# Swapping side chains on a minibinder for a DUF523 domain-containing protein

The target is a DUF523 domain-containing protein from Spirochaetales.

Target sequence: MKKDTLVISACLAGSCCRYDGSSAPLSCLNELAEVFELIALCPEQLGGLPSPRPCAELVAGRVLTKDGSDLTEAFLKGARTSLSLARAQGCRAALLMERSPSCGSTCVYDGTFSGTLVEGEGIFASLLREQGFSLYTPKTIDALMKASTALCGSGPR

Starting binder sequence: NGSEEELEELRKLKRQFEESYRKNGPLRASYELQHLLFTRFPDLAEKFDFSKEFREAREKGPEAFDELFEKYAKALQ

A model of the two together, with the target as the first chain:
Amino acid sequence: MKKDTLVISACLAGSCCRYDGSSAPLSCLNELAEVFELIALCPEQLGGLPSPRPCAELVAGRVLTKDGSDLTEAFLKGARTSLSLARAQGCRAALLMERSPSCGSTCVYDGTFSGTLVEGEGIFASLLREQGFSLYTPKTIDALMKASTALCGSGPR
Amino acid sequence: NGSEEELEELRKLKRQFEESYRKNGPLRASYELQHLLFTRFPDLAEKFDFSKEFREAREKGPEAFDELFEKYAKALQ
């Protein structure tokens, strides 16, 4: 049985759910779907936010827009809902969009709305790491594919 | 009851799916649909394994998705 599940940010699977209304489909989506059972989630939309929506950045543990609107509760709701869906599938890994105040797992914008990046995690990425998930980005897809185990067949090597 | 509004929303998702199927192919279209169903129909997400059902439907062809939409519509009634 080859039923390793993988959460994937919905925009990487082609959904137009990014803050600016765009998508970011992976060119290797077909190869990923052959190895993993993909669970496409957008925590921000699951938290009730539209696409498009104003840009938001992490500021001292809150998720704020440039004009000061506080979206933290929506992000938390979406992250918890997304985690619940992932756990229902026995999922232990996620391929997440970069830099997002929700999905960013290595760096995020620094809260100055100037395009400046710092090391850090978004709300969903942080929740998943706390729960023991392995996190990957589009830049580390090779590592994700190496970590996967194709359990098809029981024949000799 | 409220299921009539849900059925109308499901029909809108079906139309969106059919357009994306033609434009982008079945794989991308089905993951777009999966996400929309999680977002707009959480009760269906508890009843059905969308990832598995869409994979099986992609293997069979577009008529299998028509059957899935009928199945989901019945579950909303």

All structures and binding effects here are computed predictions that only experiments could confirm.

## Step 1: K74R

Problem: Is the K74R variant, changed in binder helix 5, predicted to bind worse than the starting design?

Solution: No, they're comparable. Neither lysine nor arginine keeps a steady contact with the target here, and the swap preserves the positive charge, so the interface probably notices little. The starting design remains the running best.

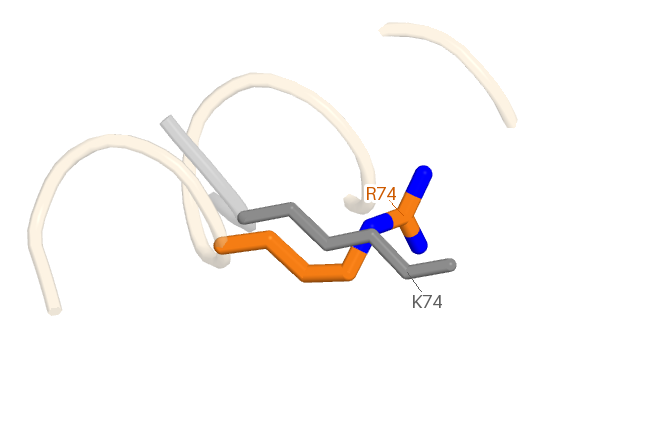
The K74R swap, with no target residue near enough to draw; close-ups show the old side chain in gray, the new one in orange and target residues in blue. Here and below, any dashes link polar atoms that lie close in one sampled model; the text follows the consensus of the predictions, so the two can differ.

## Step 2: Q34I

Problem: Judge Q34I, in binder helix 2: does predicted binding drop?

Solution: Yes, it drops sharply. Q34 hydrogen-bonds to the backbone of target L38 and A40, and with isoleucine the binder has no reliable placement. A hydrocarbon side chain cannot make those bonds, which suggests that the glutamine amide is an anchor. Q34 stays.

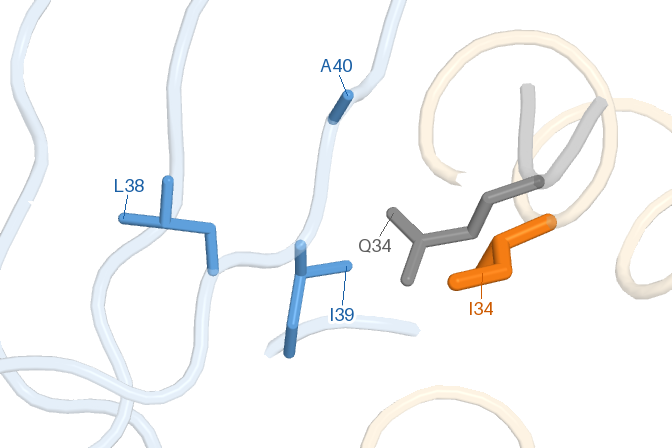
Q34I beside target L38, I39 and A40.

## Step 3: R28L

Problem: Tell me if R28L, also in helix 2, compromises modelled binding.

Solution: Yes, severely. R28 hydrogen-bonds to target S23 and the backbone of G14, and rests against G14 and P25. The leucine variant yields no trustworthy bound structure. Leucine is shorter and has no side-chain donors, so it probably cannot hold this target loop. We keep R28.

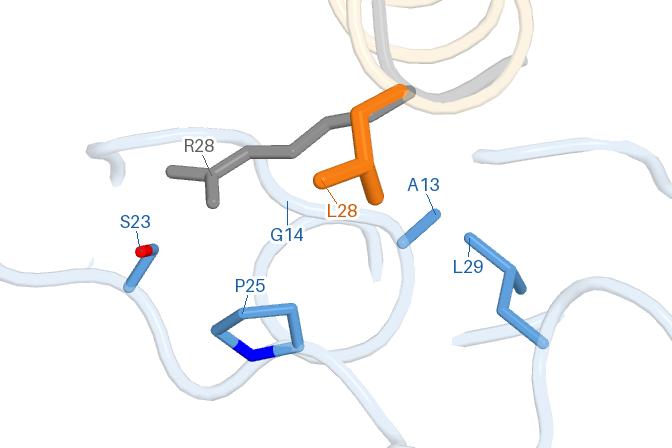
R28L with target A13, G14, S23, P25 and L29.

## Step 4: E32L

Problem: Is E32L, one turn along the helix, expected to bind worse than the running best?

Solution: Yes, worse. E32 lies against target G14, whereas leucine only grazes target S15. Binder Y31 gains a contact with target L29, but that does not make up the difference. This part of the loop seems to suit the longer, polar glutamate, which stays.

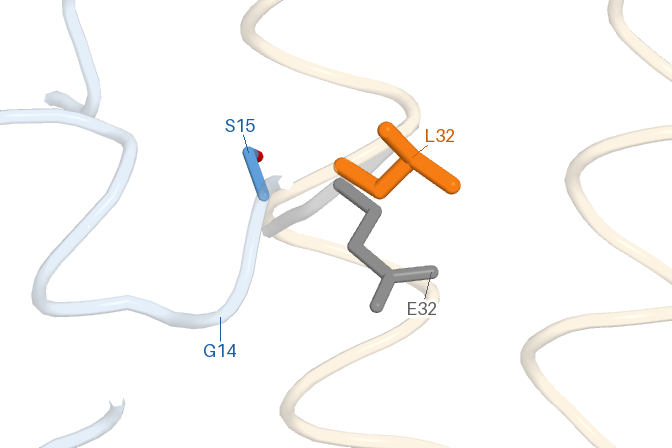
E32L next to target G14 and S15.

## Step 5: Y31H

Problem: Judge the Y31H variant, in helix 2: does computed binding fall?

Solution: Yes, a long way. Y31 sits against target A13, L38 and A40, all nonpolar. With histidine, the binder's position becomes uncertain. The smaller, more polar ring likely covers this patch poorly, and the swap is dropped.

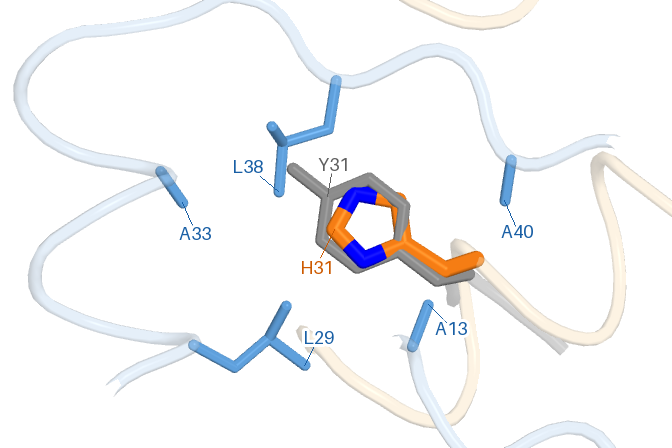
Y31H among target A13, L29, A33, L38 and A40.

## Step 6: R28K

Problem: Tell me whether R28K, in helix 2, weakens predicted binding.

Solution: Yes, it does. Lysine merely brushes target A13, giving up arginine's contacts with G14, S23 and P25. Binder E32 also loses target G14, although binder R55 gains packing against target E37. Positive charge alone appears insufficient: arginine's flat, hydrogen-bonding tip is probably what suits the loop. R28 remains.

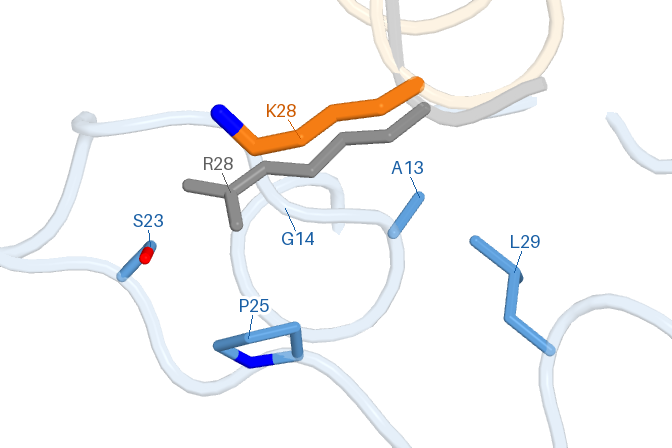
R28K with target A13, G14, S23, P25 and L29.

## Step 7: L27G

Problem: Is L27G, in helix 2, worse than the running best in predicted binding?

Solution: Yes, far worse. L27 meets L29, N30 and A33 on a target helix, and the glycine variant cannot be placed with confidence. Glycine removes the side chain and tends to loosen helices, so either effect could be responsible. The running best is unchanged.

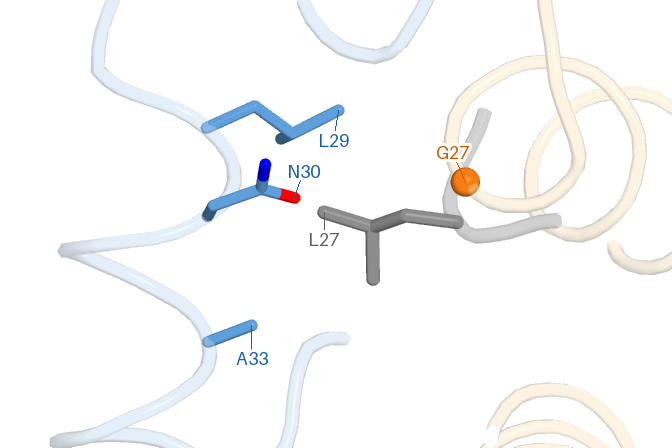
L27G facing target L29, N30 and A33.

## Step 8: S51R

Problem: Judge S51R, in binder helix 4: does modelled binding drop?

Solution: Yes, it drops. S51 sits against target E37 and hydrogen-bonds to both E37 and the backbone of L38. Arginine could in principle pair with that glutamate, yet no dependable complex emerges. It may simply be too bulky for the space, and it is not adopted.

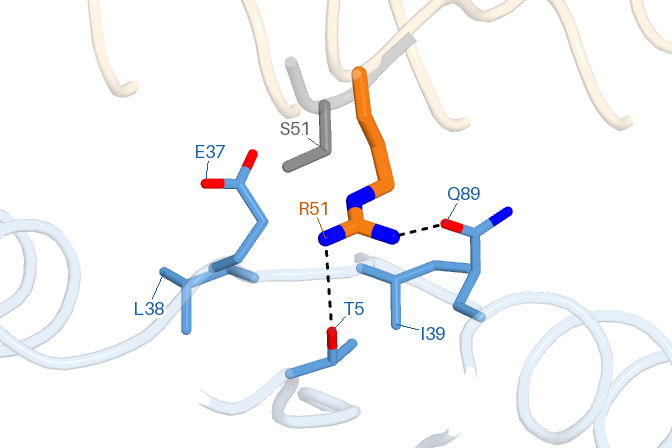
S51R with target T5, E37, L38, I39 and Q89.

## Step 9: A45K

Problem: Tell me if A45K, in binder helix 3, is predicted to compromise binding.

Solution: Yes, it is. A45 only skims target L85, and with lysine the bound arrangement is unclear. So faint a contact does little to explain the loss, though a long, charged side chain may sit badly near leucine. We keep A45.

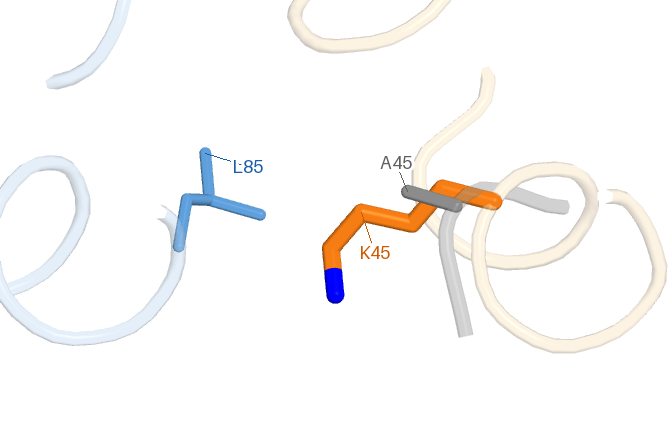
A45K near target L85.

## Step 10: S51A

Problem: Is the S51A variant, in helix 4, predicted to bind worse than the running best?

Solution: No, it's better. Alanine gives up serine's hydrogen bonds to target E37 and L38 but still nestles against E37, and binder H35 gains a contact with target A40. Alanine favors helices, and serine's bonds may have barely repaid the cost of shedding water. Taken with S51R, this suggests that small size matters more here than polarity. S51A joins the running best.

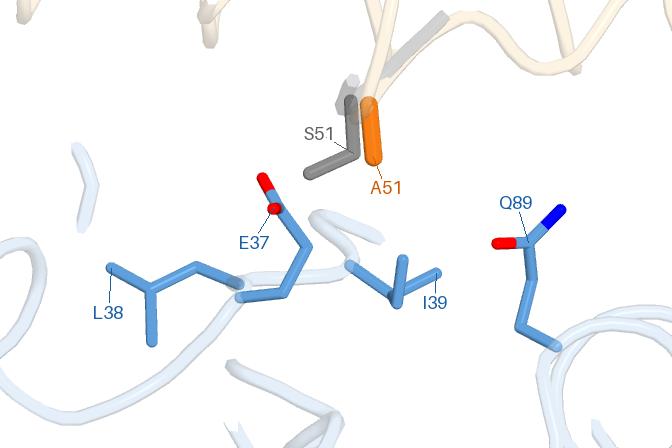
S51A with target E37, L38, I39 and Q89.

## Step 11: F38Y

Problem: Judge F38Y, in helix 2 of the design carrying S51A: does computed binding decline?

Solution: Yes, it declines. Both rings lie against target I39, L41 and L85, so the contacts do not explain the difference. One possibility is that tyrosine's hydroxyl is costly to bury among nonpolar side chains. F38 stays.

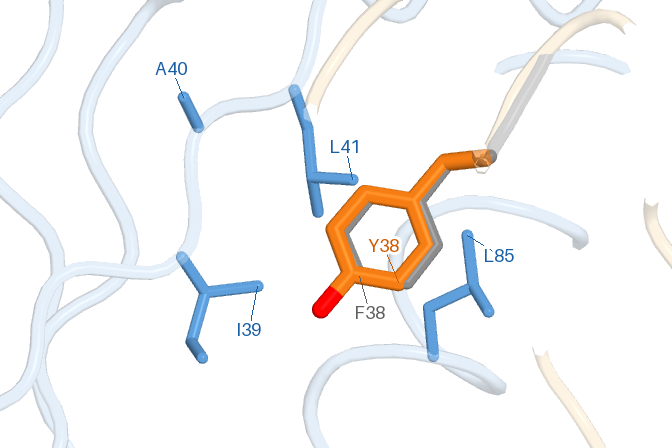
F38Y beside target I39, A40, L41 and L85.

## Step 12: R28A

Problem: Tell me if R28A, in helix 2, compromises expected binding.

Solution: Yes, it does. In the running best, R28 hydrogen-bonds to the backbone of target G14 and leans on G14 and P25. Alanine makes only glancing contact with target A13. Like leucine and lysine, it seems unable to supply arginine's combination of reach and hydrogen bonding, so R28 is retained.

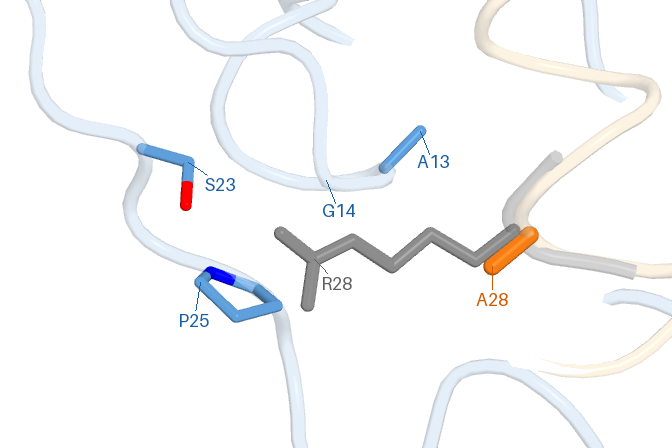
R28A with target A13, G14, S23 and P25.

## Step 13: R55V

Problem: Is R55V, in helix 4, worse in modelled binding than the running best?

Solution: Yes, much worse. R55 forms a salt bridge with target E37, while valine makes no lasting contact with the target. Losing the charge pair is the likely cause, and valine's modest fit to helices may add to it. We keep R55.

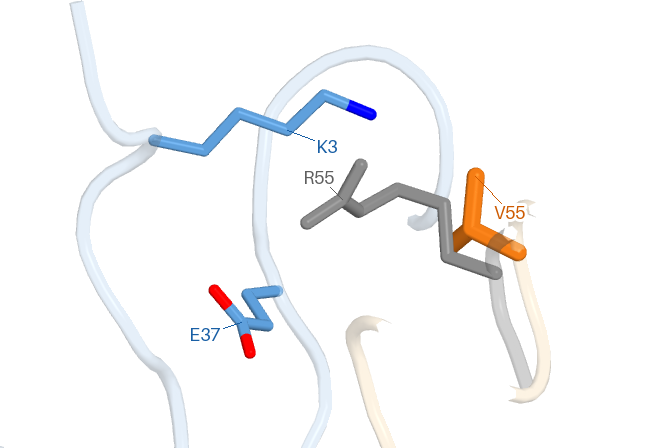
R55V near target K3 and E37.

## Step 14: L27V

Problem: Judge the L27V variant, in helix 2: does predicted binding drop?

Solution: No, it climbs. Valine keeps leucine's contacts with target L29 and N30 and lets go of A33, while binder Y31 gains packing against target A40 relative to the running best. A shorter nonpolar side chain may let the helix settle more snugly while still offering the surface that glycine lacks. The running best now carries L27V and S51A.

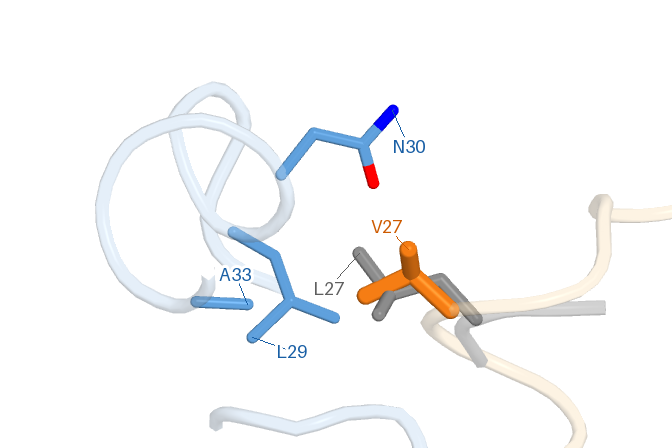
L27V facing target L29, N30 and A33.

## Step 15: E32A

Problem: Tell me whether E32A, in helix 2, compromises computed binding.

Solution: Yes, heavily. Alanine loses glutamate's contact with target G14 and finds no steady replacement. Binder R28 also loses its hydrogen bond to the G14 backbone. E32 may therefore help position the arginine one turn away, perhaps through a negative charge that neither alanine nor leucine has. E32 stays.

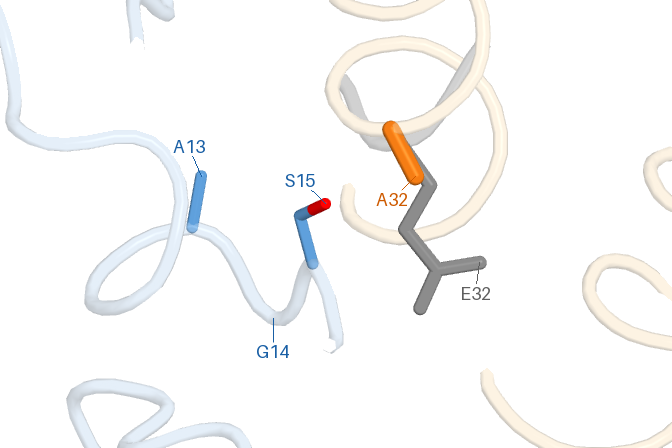
E32A next to target A13, G14 and S15.

## Step 16: F38Y

Problem: Is F38Y, now added to both L27V and S51A, predicted to bind worse than the running best?

Solution: Yes, far worse, a larger loss than in step 11. Tyrosine again meets target I39, L41 and L85 just as phenylalanine does, so the contacts account for neither the loss nor its size. A poorly accommodated hydroxyl remains a plausible reason, and F38 is kept.

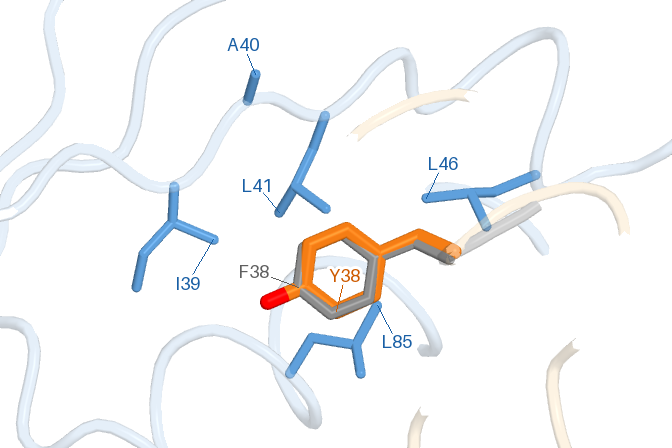
F38Y with target I39, A40, L41, L46 and L85.

## The resulting design: L27V and S51A

The best design overall carries L27V and S51A, and it is predicted to bind far better than the start, with a confidently modelled interface.

Final binder sequence: NGSEEELEELRKLKRQFEESYRKNGPVRASYELQHLLFTRFPDLAEKFDFAKEFREAREKGPEAFDELFEKYAKALQ

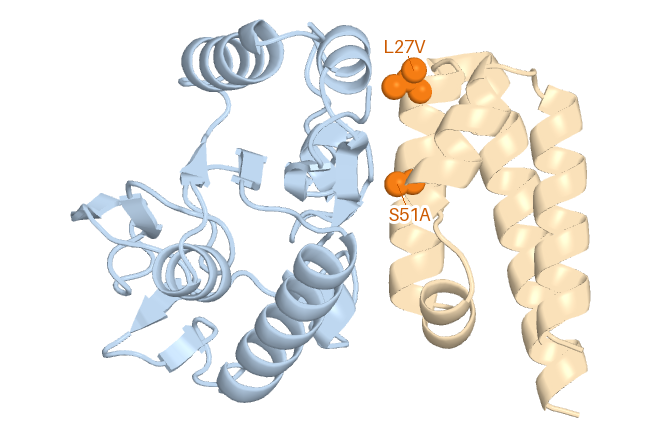
The whole final complex, with the target in pale blue, the binder in pale orange and the L27V and S51A side chains as orange spheres.

## What does this target want from a binder?

The predictions favor an interface carried mainly by binder helix 2. At the target loop around G14, they prefer arginine at binder position 28, bonding to the backbone, with glutamate beside it at 32. Along the target strand, they favor glutamine at 34, which bonds to the backbone of L38 and A40.

Nonpolar packing surrounds these bonds. Binder Y31 covers target L38 and A40, and binder F38 meets target I39, L41 and L85. At binder position 27, compact valine is preferred against target L29 and N30. Binder H35 touches target A10, A40 and C42 and hydrogen-bonds to Q45, which binder T39 also touches, but no swap tests either position.

On helix 4, the predictions favor a small alanine at 51 and a salt-bridging arginine at 55, both facing target E37.

They disfavor leucine, lysine or alanine at 28, and the nonpolar replacements tried at 32, 34 and 55. They also argue against glycine at 27, histidine at 31, an added hydroxyl at 38, and long, positive side chains at 45 or 51. Both predicted gains come from slightly trimming a side chain while leaving the neighboring polar anchors and aromatic rings in place.